Target, lysozyme from Lelliottia amnigena (possibly one domain of the protein): MTDTQANILFSKDIYEPVQAVRYNVKVKITQHEFDGLVMFASNVGVSAFKKSSVLKIINNESSGNVKAAWYRFRYSQGTISRGLINRRRAEMAVFFNGVYFKI

Starting design, a 92-residue minibinder: NIAEDIKNDAKELYEDFENAKAKGNASEEDEEDWNEMFLDVMEDDRKRLKDAIKEYGPDSKEGKKLKKMLELYDLLDSGKLSKEEFIKKLFQ

In silico complex, binder last:
Amino acid sequence: MTDTQANILFSKDIYEPVQAVRYNVKVKITQHEFDGLVMFASNVGVSAFKKSSVLKIINNESSGNVKAAWYRFRYSQGTISRGLINRRRAEMAVFFNGVYFKI
Amino acid sequence: NIAEDIKNDAKELYEDFENAKAKGNASEEDEEDWNEMFLDVMEDDRKRLKDAIKEYGPDSKEGKKLKKMLELYDLLDSGKLSKEEFIKKLFQ
Repeated sequence: MTDTQANILFSKDIYEPVQAVRYNVKVKITQHEFDGLVMFASNVGVSAFKKSSVLKIINNESSGNVKAAWYRFRYSQGTISRGLINRRRAEMAVFFNGVYFKI
Repeated sequence: NIAEDIKNDAKELYEDFENAKAKGNASEEDEEDWNEMFLDVMEDDRKRLKDAIKEYGPDSKEGKKLKKMLELYDLLDSGKLSKEEFIKKLFQ
């Protein structure tokens, strides 16, 4: 387990996000794709993940720009948050490229 | 329609950040992170354009239209268009 993977696992209670990704992703995904989705679900919340366009696009249930869908989770209290943009970027680096950044 | 969907991704992001700037809700550091986000989303749409061109056929009427759009994305990526110029050309 890398430092980044350990940080993800310790920063939040990940049992529920792991279960949400496991049972709601309907297509075959790699380990790093799984990890990126767990990071996403853990940060935005399981309910938001299950309803997200990110999940629907990954499952081939909706079309669209998956990165745009992912970045829609960039607001805190109605304003754009650098912290959230950076979180989304880190999650997508893991999902698409298997690259684990410190954030 | 795929072309309009792709254009709307660019428009939404550009307008959203310009509105935040106008309200005083964006610093110079926010702009750097926003620029990286913008380019990241544009790269995904660049791939979607390529896939759509293959689907329609590159010599079809729609394929040729999408190729012209793809050229704008290439100019943005190379720095030959600013984001503002890119948006203007997309919606000509």

The site on the target combines helical residues, including K67, A68, Y71, R82, I85 and R89, with loop residues such as G64, N65, R74, Y75 and I80. It offers several positive charges interspersed with aromatic and aliphatic surface. The binder meets it mainly with helix 2, supported by helix 1, and both are rich in acidic side chains. All structures and binding changes here are computed by a model, not measured. Each mutant is built from, and compared with, the best design so far, called the incumbent.

The first mutant carries D30Q in helix 2, and predicted binding is much weaker. The aspartate lies against the target's R82, whereas the glutamine only grazes target I80. Farther away, binder D9 and R48 gain hydrogen bonds to the target backbone, while D45 and R48 lose some packing. The longer side chain may fit poorly beside the arginine.

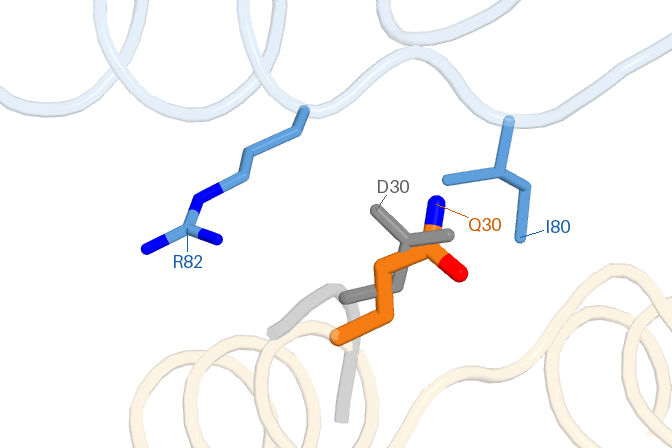
D30Q near target I80 and R82, with the old side chain in gray, the new one in orange and target residues in blue. The close-ups each come from a single predicted structure, whose polar contacts are dashed; the discussion ignores those that don't recur across predictions.

With D9N in helix 1, predicted affinity increases, and this mutant becomes the incumbent. The aspartate rests on target N65 and hydrogen-bonds to it, while the asparagine only brushes N65 and A68. These sparser contacts do not explain the gain, though a neutral amide might be easier than a carboxylate to shield partly from water.

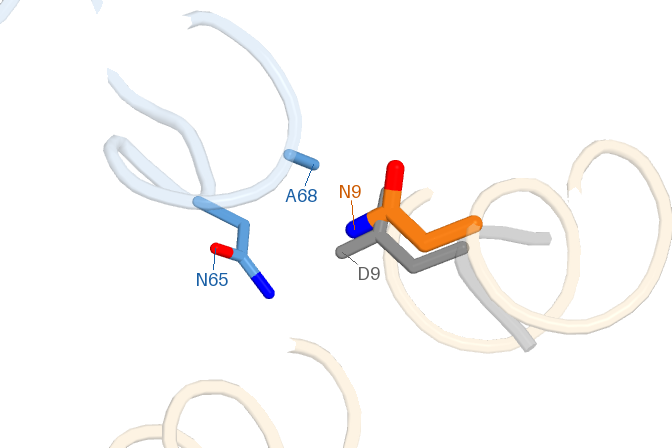
D9N beside target N65 and A68.

The same exchange in helix 2, D45N, makes the modelled interaction much weaker. The asparagine keeps a hydrogen bond to target N65 but no longer packs against it. A carboxylate may be the better acceptor here, or may benefit from the site's positive charge. One chemical change can thus have opposite effects at two positions facing the same target residue.

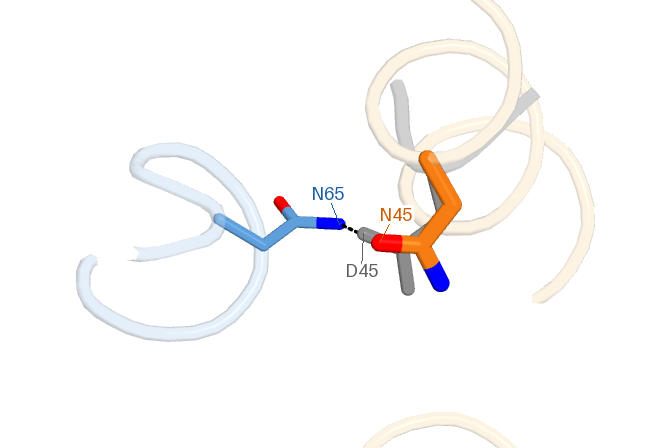
D45N beside target N65.

A20G, in helix 1, leaves the binder less likely to bind, by the model. The alanine makes glancing contact with target I80, and the glycine has no lasting contact. Removing the methyl group probably costs a little nonpolar surface, and glycine also tends to destabilize helices.

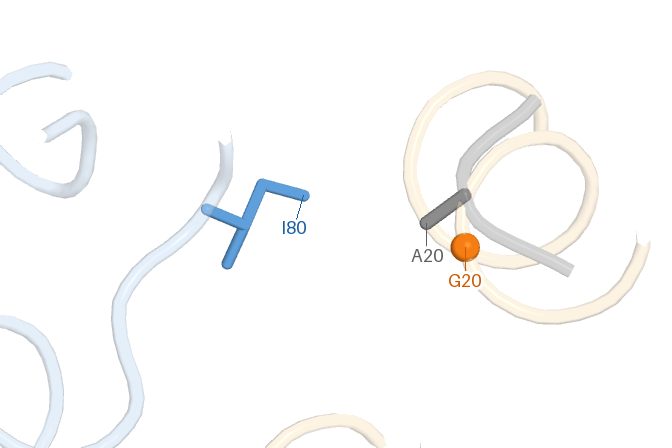
A20G near target I80.

Predicted affinity decreases sharply with D16N, also in helix 1. In the incumbent, D16 forms a salt bridge with target R74, hydrogen-bonds to Y75 and sits against I80. The asparagine manages only a hydrogen bond to R74, although binder V41 gains contact with target K67. Since the two side chains are nearly the same shape, the missing charge is the likely cause.

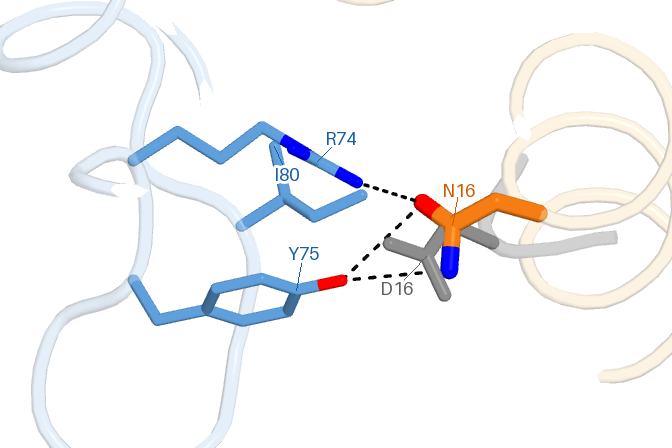
D16N with target R74, Y75 and I80.

The next mutant combines D16N with E29Y and D45R in helix 2, and predicted binding is far weaker. The model cannot place this binder reliably, so its new contacts are unknown. Three carboxylates disappear, which had faced target R74, R82 and N65 respectively, and a positive charge is added opposite an already basic site. D16N is costly alone, but the shares of the other two substitutions cannot be separated.

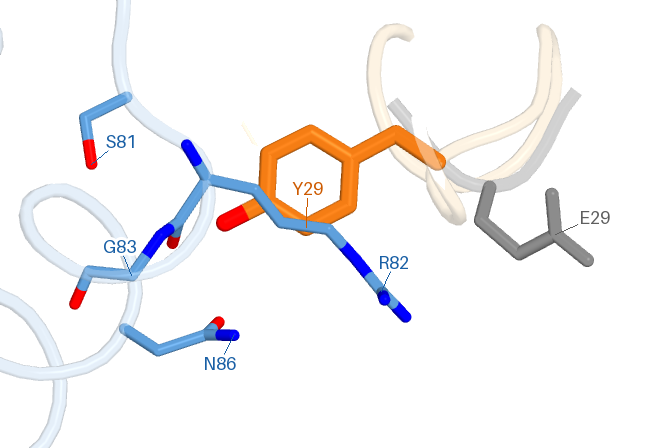
E29Y near target S81, R82, G83 and N86, with the mutant laid onto the earlier design's pose.

Back at binder position 9, N9S makes the modelled interaction much weaker. The serine loses the asparagine's light touch on target N65 and A68. So small a contact change hardly accounts for the size of the drop, but it suggests that being neutral and polar is not enough, and that reach may matter too.

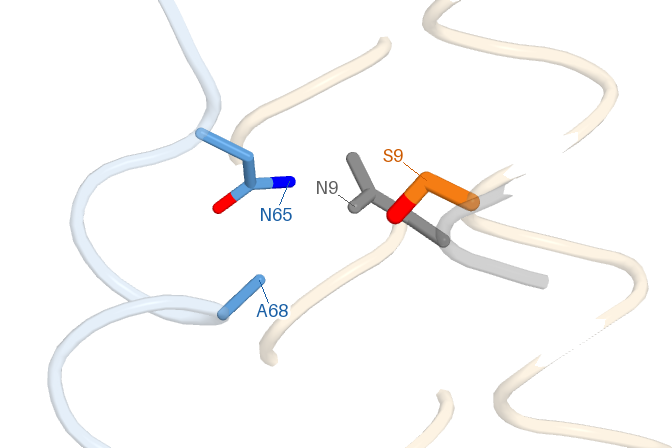
N9S near target N65 and A68.

With D16V, predicted affinity decreases. The valine leans on target R74, giving up the salt bridge, the Y75 hydrogen bond and the I80 contact, and binder V41 again picks up target K67. Both neutral replacements at this position fall behind aspartate, which supports a role for the charge. The contacts do not make clear why valine costs less than asparagine.

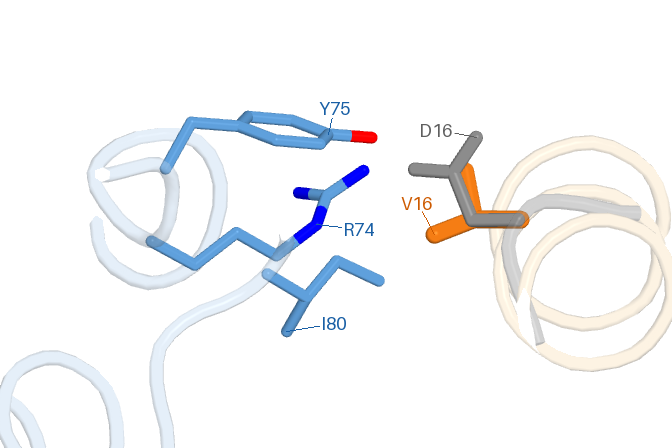
D16V with target R74, Y75 and I80.

D44L, in helix 2, gives stronger predicted binding and joins D9N in the incumbent. Both side chains lie against target N65 and K67, and binder V41 now reaches K67 as well. The aspartate had no salt bridge with that lysine, so leucine may cover its aliphatic stem at a lower cost in lost hydration. A nearby positive charge does not always call for an acid.

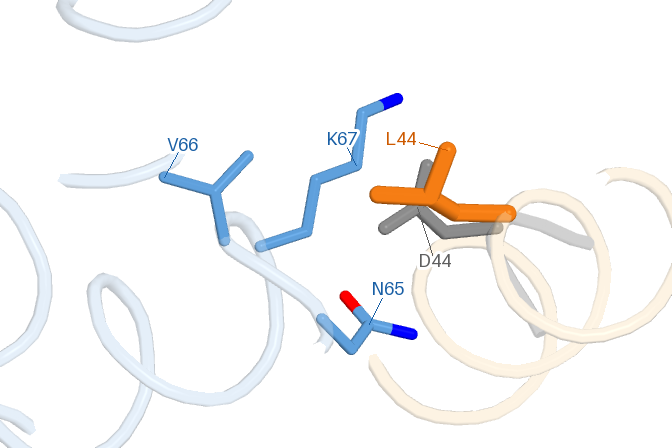
D44L with target N65, V66 and K67.

A mutant with E12D in helix 1 and D33L and R48W in helix 2 is far less likely to bind, by the model. Shortening E12 breaks its salt bridge with target R72. L33 still touches target R82 but cannot pair with its charge, and W48 gives up the arginine's contacts with target G64 and N65. Binder D45 also loses its packing on N65. With so many losses together, no single substitution can be blamed.

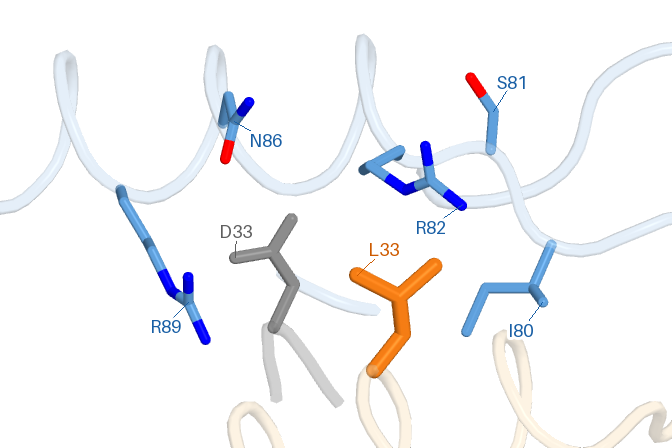
D33L among target I80, S81, R82, N86 and R89.

With A20E, predicted binding is much weaker. The glutamate makes fuller contact with target I80 than the alanine does, but finds no hydrogen bond or salt bridge. An unpaired charge against a nonpolar side chain plausibly costs more than the extra contact returns.

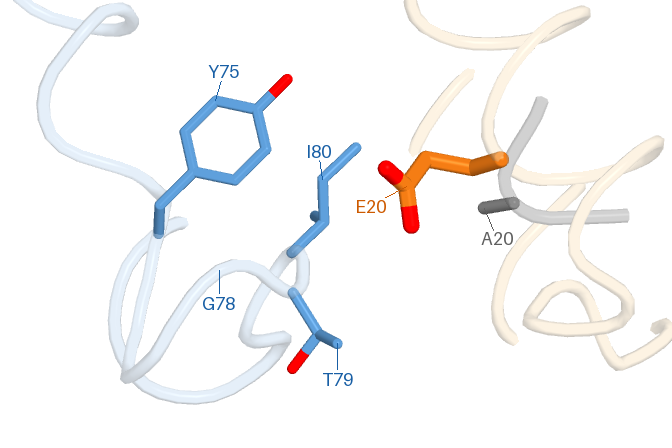
A20E beside target Y75, G78, T79 and I80.

Combining A20D, D33E and K83I increases predicted affinity, and all three pass into the incumbent. D20 lies against target Y75 and I80 and hydrogen-bonds to Y75, so this shorter acid finds the polar partner that glutamate lacked. E33 stays against target R82, adds I85 and moves its salt bridge from R82 to R89. Binder position 83, in helix 4, has no persistent target contact before or after.

Meanwhile, binder N25 gains a backbone-to-backbone hydrogen bond with target I80. Lost are the E12 salt bridge to target R72, the D16 hydrogen bond to Y75 and the R48 contact with N65. The gain belongs to the three substitutions as a set.

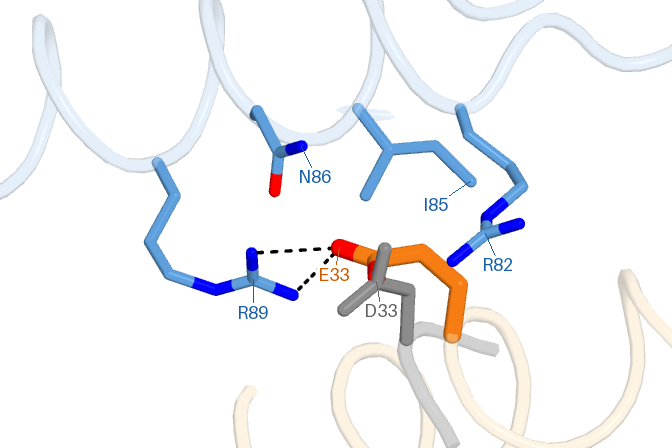
D33E with target R82, I85, N86 and R89.

N25S, in a binder loop, leaves predicted binding essentially unchanged, so the incumbent stays. The serine trades packing against target G78 for a hydrogen bond to its backbone. The main-chain hydrogen bond with target I80 persists, which may be why either small polar residue serves.

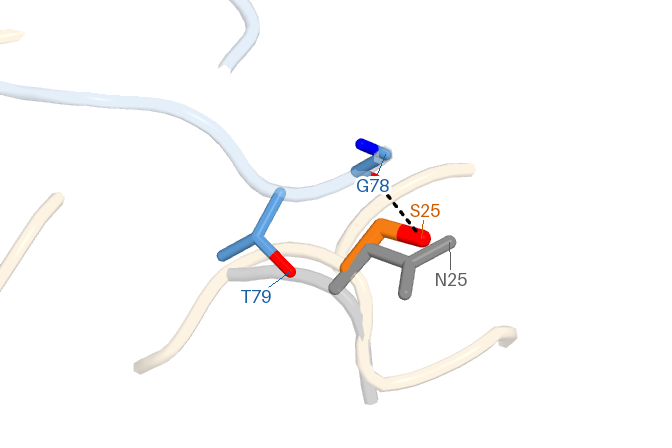
N25S beside target G78 and T79.

With E29L, D30N and R48K together, the modelled interaction is about as strong as before, and the set is not kept. L29 exchanges a salt bridge with target R82 for packing against I80, R82 and I85. N30 remains marginal, just touching R82, and K48 hydrogen-bonds to the backbone of target G64, where the arginine had packed.

Elsewhere, binder D20 gains a salt bridge with target R74, F17 shifts from I80 to R74, and N9 settles against N65, while E33 loses I85 and R89. Gains and losses may simply cancel.

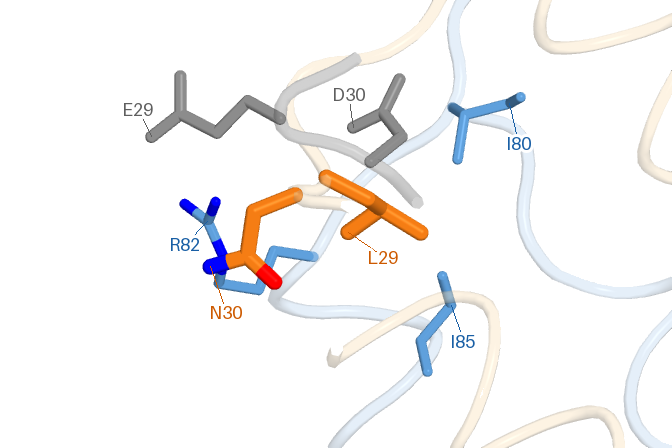
E29L and D30N near target I80, R82 and I85, with the old binder laid onto the new pose.

Predicted affinity decreases steeply with D20G. The model finds no dependable binding arrangement for this mutant. Glycine cannot supply the aspartate's hydrogen bond to target Y75 or its packing against Y75 and I80, and it may loosen helix 1. This supports the value of D20 in the incumbent, without showing how much of the earlier joint gain it provided.

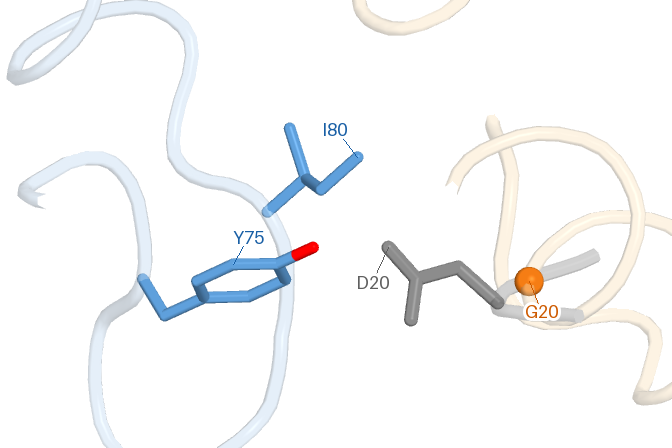
D20G near target Y75 and I80, with the mutant laid onto the earlier design's pose.

For N25F, M37T and R48S combined, predicted binding is far weaker. M37 spans target Y71, R74 and I85, but the shorter threonine keeps only Y71 and adds a hydrogen bond to R89. F25 touches target I80 yet loses the backbone hydrogen bond and the G78 contact, and S48 no longer reaches G64. Binder F17 also leaves I80, while N9 gains packing on target N65 and D20 a salt bridge to R74. Thinner central packing is a plausible cause, though it is not isolated.

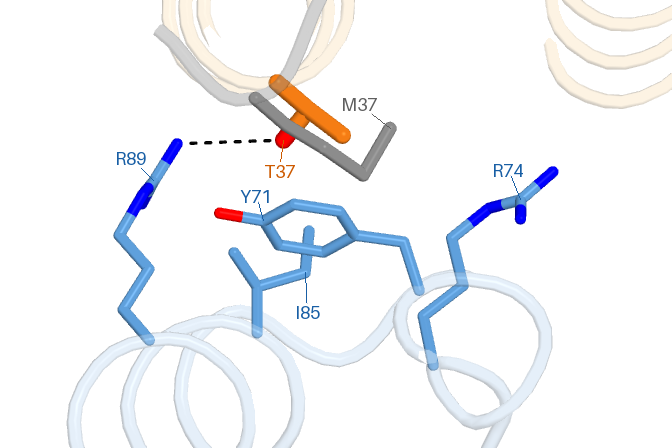
M37T among target Y71, R74, I85 and R89.

The best design overall carries D9N, A20D, D33E, D44L and K83I. Its predicted binding is much stronger than that of the starting design, and the model is confident in its interface.

Final design: NIAEDIKNNAKELYEDFENDKAKGNASEEDEEEWNEMFLDVMELDRKRLKDAIKEYGPDSKEGKKLKKMLELYDLLDSGKLSIEEFIKKLFQ

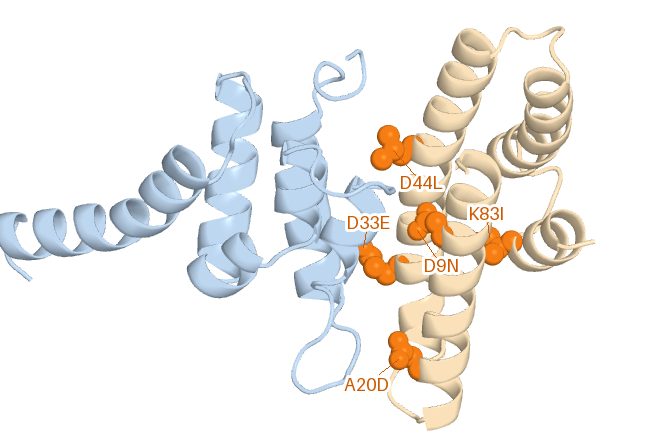
The whole final complex, with the target in pale blue, the binder in pale orange and side chains that differ from the start as orange spheres.

Against this target, the predictions favor acids placed where they have specific partners. The best-supported are aspartates at binder position 16 for target R74, at 20 for Y75 and at 45 for N65. Binder E29 pairs with target R82, E33 and E36 with R89, and D40 with K67 and Y71, though these are not tested singly.

Between the charges, the modelled interface uses nonpolar side chains: binder M37 and V41 over target Y71, F17 against I80, and leucine in preference to aspartate at 44, against N65 and K67. At the edges, the predictions favor asparagine at binder position 9 and accept asparagine or serine at 25, where the backbone bonds to target I80. They argue against neutralizing positions 16 or 45, against glycine or glutamate at 20, and against serine at 9 or glutamine at 30.